# Shaping a nanobody against a PIN domain nuclease

How does a binder hold a surface where oily side chains lie among acids, amides and exposed backbone? Covering nonpolar groups is usually favorable, but each polar group that loses its water needs a new partner. That is the problem posed by this site on a PIN domain nuclease, part of a toxin-antitoxin system from the FCB group of bacteria.

The structures and outcomes described here are all computed, and none has been checked by experiment.

The target sequence: MNILLDTHILIWSIVDPDQIPKPILNKIEDSGNKVYVSYITLWEIALKQSIGKLDLKGFDIKDLPDFCIQQGFEFISLESSDSLGISNLPSKENHRDPFDRMLIVQAKNRDYFFASVDEKMDQYRADGLKLLNS

The starting nanobody: QVQLVESGGALVQPGGSLRLSCAASGFIASIYLVRWYRQAPGKEREWVAGMLGTSGSTSYEDSVKGRFTISRDDARNTVYLQMNSLKPEDTAVYYCNVFIRRHYWGQGTQVTVSS

In silico complex, binder last:
Amino acid sequence: MNILLDTHILIWSIVDPDQIPKPILNKIEDSGNKVYVSYITLWEIALKQSIGKLDLKGFDIKDLPDFCIQQGFEFISLESSDSLGISNLPSKENHRDPFDRMLIVQAKNRDYFFASVDEKMDQYRADGLKLLNS
Amino acid sequence: QVQLVESGGALVQPGGSLRLSCAASGFIASIYLVRWYRQAPGKEREWVAGMLGTSGSTSYEDSVKGRFTISRDDARNTVYLQMNSLKPEDTAVYYCNVFIRRHYWGQGTQVTVSS
């Protein structure tokens, strides 16, 4: 299967892999699966560190690309269909994070499974999101 | 496959020093994130220190800051943990670890701090 990581899963793979839920970790370990990281995730990490809202425990954000390559993760870029596709993603009263919503659109556009621990992601199944939870 | 072998564990007196080694082999790229963990009797394994190979960035658990120093020798593909000012609460089995889509552990090396 093709799996897109949310930002928290990538951060945990760096600073504390034991926080990654075992069902998700098992899918990441499976050599038959392809694992993707969005450049939106790198942007989110860089932004949050710059405003003091993210601690990578001494990890330098400049090393993120090399870390992902070492893990065998592949990057996905932002296409115009991703940027514009958010206009078709229904609003959710309890979920407004623009980074998560962009990742959801990217996963939908590519028919990827989305790996996340956020329970609020379940409401996007009705919008065609495939979640990695089984 | 990644293989890790720790060495350097010993019995030392409080205030003493030790240098642990973690020799890595197998599918090891020259760039990797290496961590040291420890497990004291009856306790869960805890993180101690980490080093990222590309930048050489290091991070330490609060109770070991200023006493422990992590370093590496790229030519030998070996990571070291220099432990100074050792205390009885540092007594544990010390493990090195790399995470490459999964955990790879060594067998551990025993450090005992006792008078």

Numbering runs sequentially along each chain and follows no antibody scheme. Every mutation is in the binder and is made on the working design, the best one so far.

## 1. Y32L and F99W

What happens when Y32L trims a CDR1 side chain while F99W enlarges a CDR3 ring? Predicted affinity increases greatly, and both mutations enter the working design.

Y32 rests only on target Q70, whereas leucine also reaches target D66 and F67. Tryptophan keeps phenylalanine's contacts with target S13, P17, L25 and Q71 and adds target I20. Fuller coverage of nonpolar surface plausibly helps, though neither mutation can be credited alone.

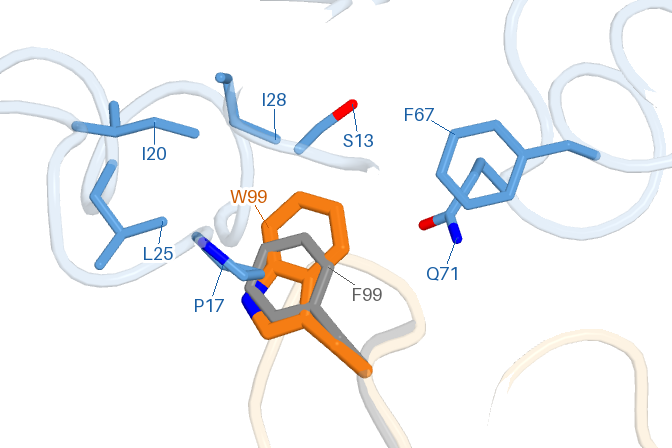
F99W among target residues including P17, I20, L25 and Q71, with the old side chain gray, the new one orange and the target's residues blue. The close-ups each come from a single predicted structure, whose polar contacts are dashed; the description keeps to bonds found in a majority of the models.

## 2. I31P

How does CDR1 respond to a proline, with I31P? The result is a better predicted binder, and the mutation is carried forward.

In the working design I31 has no lasting contact, and proline only grazes target Q70. However, the neighboring L32 backbone gains a hydrogen bond to that glutamine, while some CDR2 contacts are lost. Proline restricts backbone rotation, so it may act by shaping the loop.

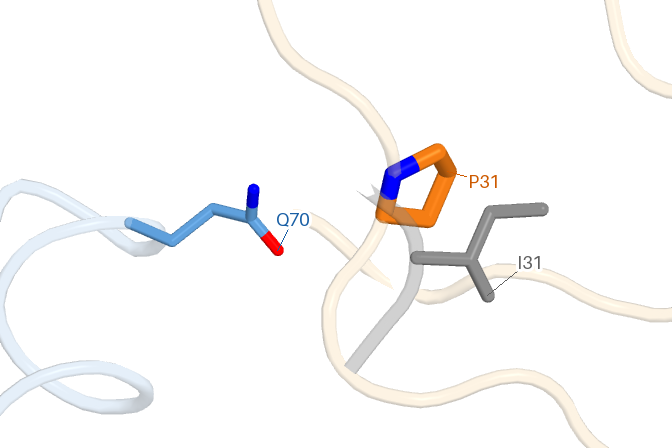
I31P beside target Q70.

## 3. G50K and R101Y

What if G50K adds a positive charge to CDR2 while R101Y removes one from CDR3? The calculation strongly disfavors the pair.

R101 hydrogen-bonds to the backbone of target I28, D30 and N33, a network that tyrosine's hydroxyl is unlikely to reproduce. Lysine may also crowd the spot where G50 skims target F59. The variant cannot be placed reliably on the target, so both explanations are inferences.

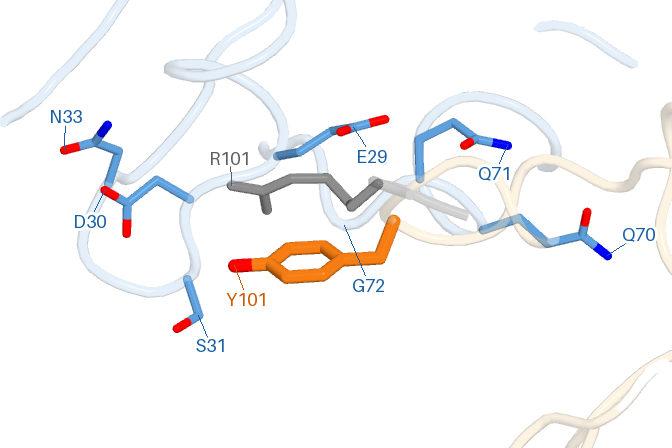
R101Y with target residues including D30, N33 and Q71.

## 4. L33V and W99T

Where do the smaller, branched side chains of L33V and W99T lead? This design underperforms by a wide margin in silico.

W99 now lies against target S13, P17, L25, I28, E29, F67, Q71 and F73. Threonine reaches only Q71 among these, valine loses leucine's contact with target I14, and the binder shifts. Leaving so much nonpolar surface uncovered is a likely cost.

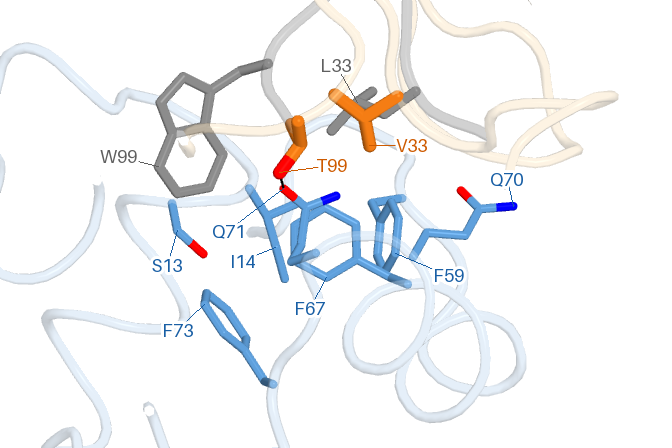
W99T and L33V with target residues including I14, F67 and Q71.

## 5. P31S and R35Y

What comes of pairing P31S with R35Y in CDR1? Predicted affinity decreases sharply.

R35 hydrogen-bonds to the backbone of target S13, I14 and V15, and tyrosine misses the last of these. The new serine's backbone bonds to target Q70, but binder S30 and L32 lose their bonds to it. A looser loop and a thinner polar network could each contribute.

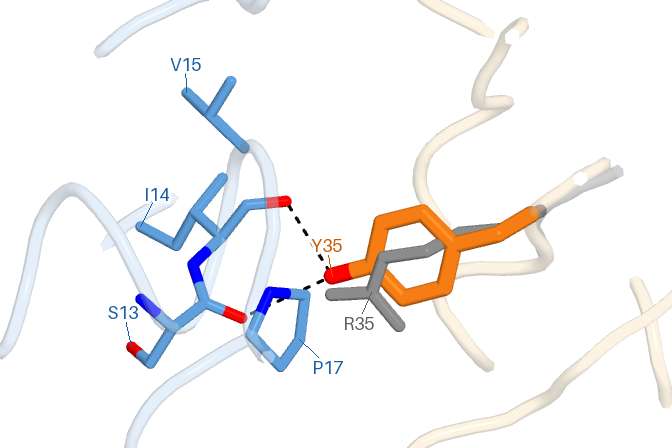
R35Y beside target S13, I14, V15 and P17.

## 6. W99H and H103G

How does CDR3 fare with W99H and H103G? The design is a much poorer predicted binder.

Histidine at 99 reaches only target Q70 and Q71, and glycine gives up the contacts of H103 with target P17 and D18. The binder moves, and a new salt bridge from R102 to target E29 does not compensate. As with threonine, a smaller residue at 99 seems unable to span tryptophan's patch.

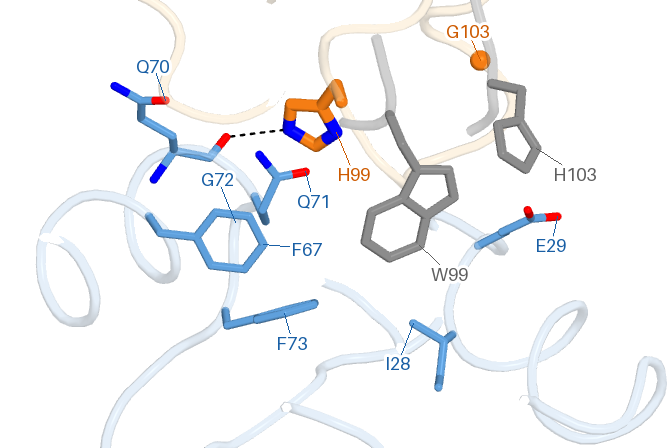
W99H and H103G with target residues including E29, Q70 and Q71.

## 7. L33F and R102G

What if L33F adds a ring while R102G removes a side chain? The calculation disfavors this design.

Phenylalanine keeps target F59 and F67 but loses target I14, so its bulk brings no new partner. Position 102 only brushes target E29 either way. Binder R35 and Y37 lose hydrogen bonds to target S13 and D16, respectively, which may explain the decline.

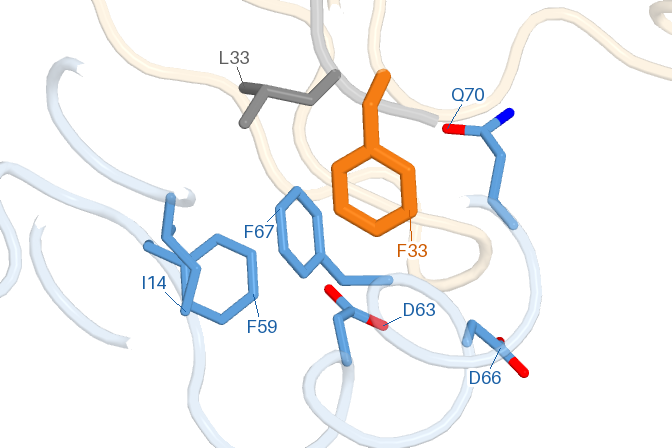
L33F with target residues including I14, F59 and F67.

## 8. L52I and S55H

How does CDR2 take to L52I and S55H? Predicted affinity falls a long way.

Isoleucine branches closer to the backbone than leucine, and here it keeps target F59 but trades target D63 and F67 for K57. Histidine loses serine's hydrogen bond to target D63 and finds no steady replacement. That carboxylate may be best served by a small donor.

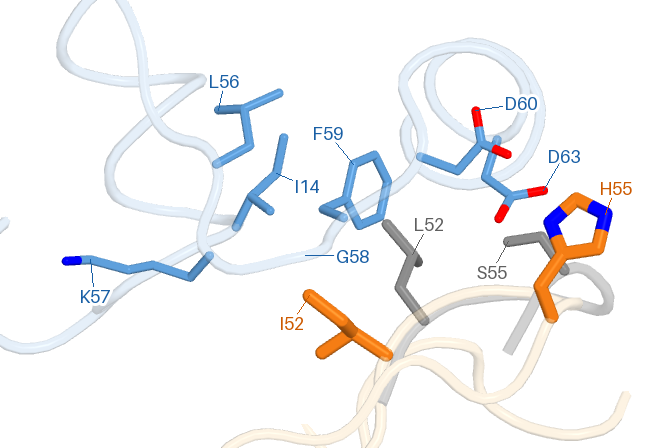
L52I and S55H with target residues including K57, F59 and D63.

## 9. L32I and S57T

What do two conservative mutations, L32I and S57T, do together? They underperform badly in silico.

Isoleucine retains leucine's contacts and adds target F67. Threonine, however, leaves target F59 and D60 for G58, giving up serine's hydrogen bond to the target backbone. Its extra methyl may fit poorly, although the two mutations are not separated here.

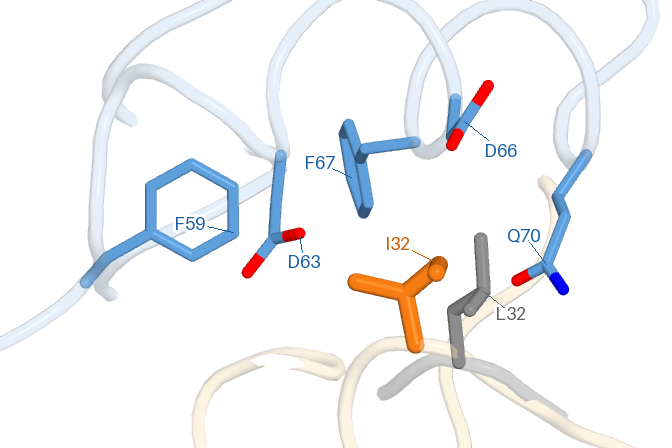
L32I with target residues including D66, F67 and Q70.

## 10. G53M and T58N

What follows from G53M and T58N, both in CDR2? The pair is heavily disfavored by the calculation.

G53 only skims target D63, and methionine finds no stable partner. Position 58 touches the target lightly before and after, so the direct contacts explain little. Binder S57 stops resting on target F59 and D60, suggesting that the loop's shape is disturbed.

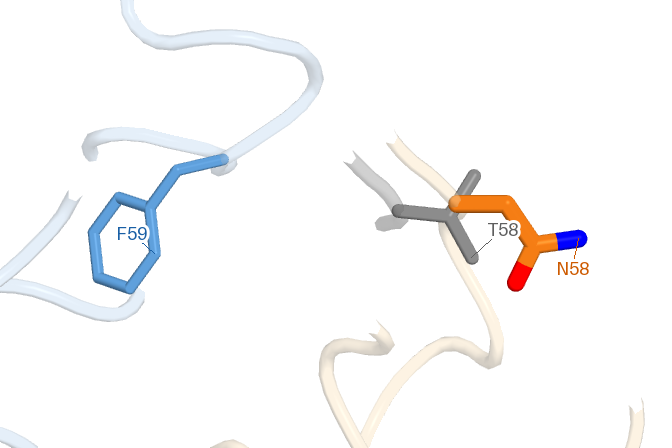
T58N near target F59.

## 11. I28T and L33N

What if I28T and L33N make two oily CDR1 residues polar? This design outperforms the working design in silico and replaces it.

Binder position 28 has no steady contact in either form. L33 lies against target I14, F59 and F67, whereas asparagine merely grazes target D63, F67 and Q70. Meanwhile binder L52 picks up target I14, and binder A29 and P31 engage target Q70 as the bonds from S30 and L32 lapse. The loops may settle more comfortably, but the contacts give no clear reason.

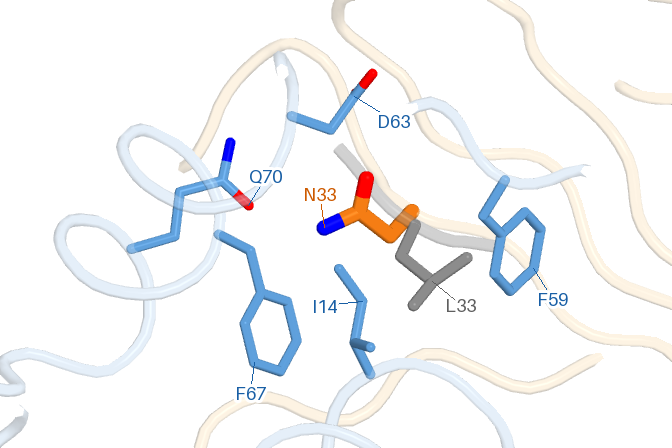
L33N with target residues including I14, D63, F67 and Q70.

## 12. R101K and H103N

What happens when R101K preserves a positive charge and H103N swaps a ring for an amide? Predicted affinity decreases greatly.

Lysine keeps the main-chain bond to target Q71 but loses arginine's side-chain bonds to the target backbone. Arginine's flat guanidinium donates in a geometry that an amine cannot copy, so charge alone is probably insufficient. Asparagine also leaves target P17 and D18 for E29, which may add to the cost.

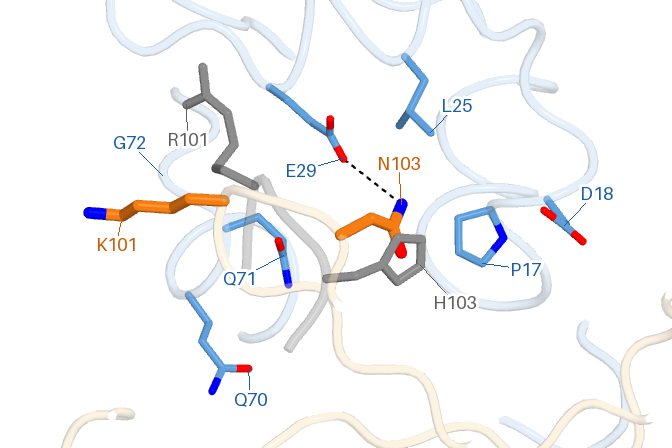
R101K and H103N with target residues including P17, D18, E29 and Q71.

## 13. S59N and R101S

How do the neutral polar residues of S59N and R101S perform? They make a far poorer predicted binder.

No dependable bound arrangement emerges. Serine is presumably too short to reach arginine's backbone partners, and asparagine may upset the fit of binder S59 against target K57 and F59.

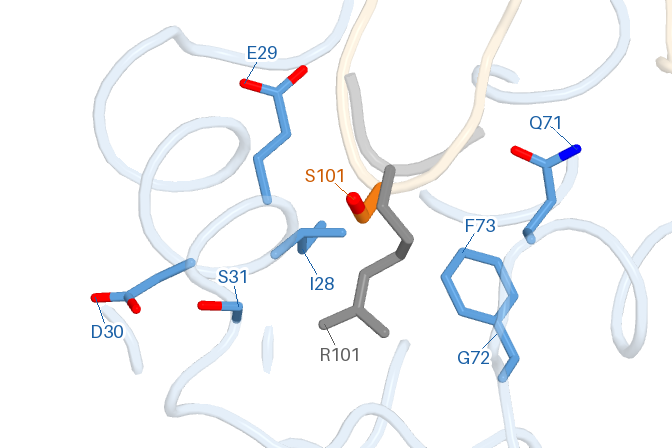
R101S with target residues including I28, D30, Q71 and F73.

## 14. N33L and R101G

What if N33L restores the earlier leucine alongside R101G? The calculation disfavors this combination strongly.

Again the binder's placement is uncertain. Glycine has nothing with which to replace arginine's side-chain bonds or cover target F73. Leucine at 33 is compatible with the modelled interface of earlier designs, which casts suspicion on R101G without isolating it.

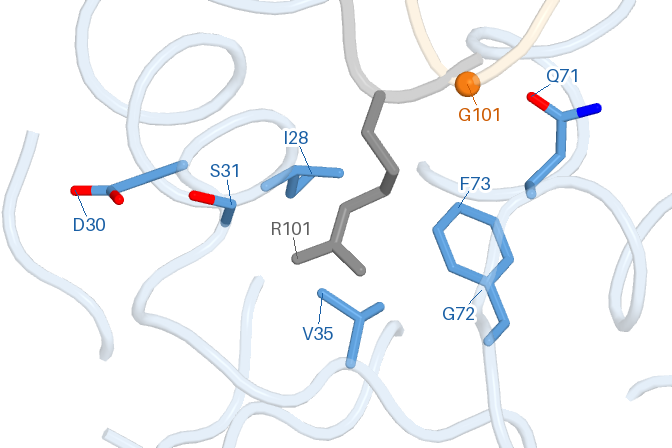
R101G with target residues including I28, D30, Q71 and F73.

## 15. S59D and R101K

What is the effect of R101K when its partner is S59D? The design underperforms severely in silico.

Lysine lies along target I28 and F73 but again lacks arginine's side-chain hydrogen bonds, and the binder shifts. Aspartate hardly meets target K57 despite their opposite charges. Serine bonds to that lysine's backbone, which suggests that fit matters more here than charge pairing.

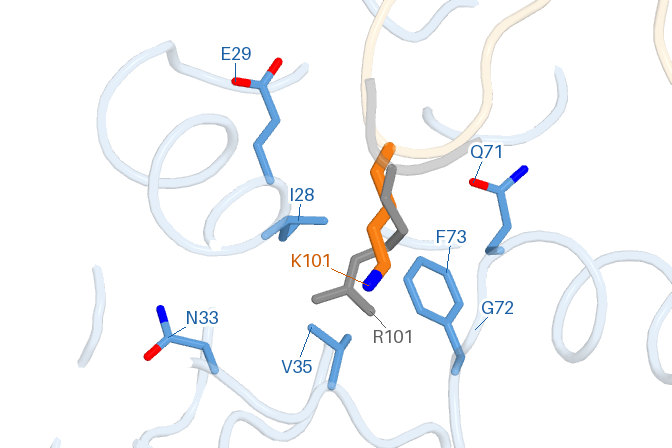
R101K with target residues including I28, N33, Q71 and F73.

## 16. T54I and R101Y

How does T54I combine with R101Y? Predicted affinity drops steeply.

Isoleucine lacks the hydroxyl with which T54 bonds to target D66, and tyrosine again removes the guanidinium. Either loss could matter, but the modelled complex is too uncertain for new contacts to be read.

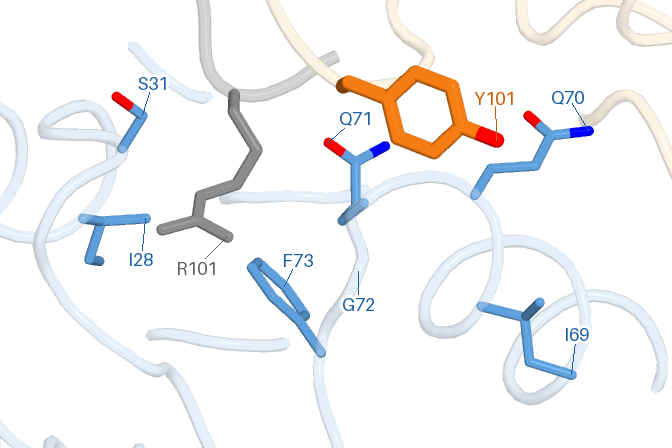
R101Y overlaid on the working design's pose, with target residues including I28, Q71 and F73.

## What this target wants

The best design is design 11, a far better predicted binder than the start. It carries I28T, I31P, Y32L, L33N and F99W.

Its sequence: QVQLVESGGALVQPGGSLRLSCAASGFTASPLNVRWYRQAPGKEREWVAGMLGTSGSTSYEDSVKGRFTISRDDARNTVYLQMNSLKPEDTAVYYCNVWIRRHYWGQGTQVTVSS

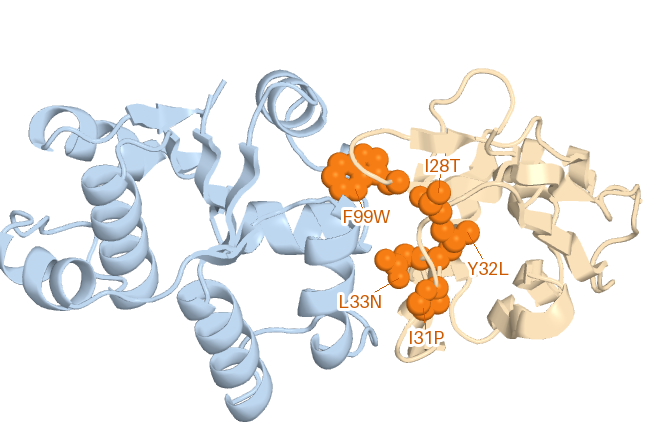
The whole final complex, with the target pale blue, the binder pale orange and the side chains that differ from the start as orange spheres.

In CDR3, the predictions favor a broad aromatic at 99, where tryptophan covers the patch around target P17, L25, F67 and F73. They also favor arginine at 101 to bond with the target backbone. Binder R35 does similar work at target S13 to V15, while H103 and the framework residues Y37 and W47 meet the adjoining target stretch through D18.

In CDR1, the favored combination is proline at 31 beside target Q70, with threonine at 28, leucine at 32 and asparagine at 33. In CDR2, it is leucine at 52 against target I14 and F59, with small hydroxyl residues at 54, 55, 57 and 59 meeting target D63, D66 and the nearby backbone.

Most of these preferences are inferred from paired mutations. With that limit, the predictions argue against shrinking W99, replacing R35, exchanging R101 even for lysine, or enlarging the small residues of CDR2.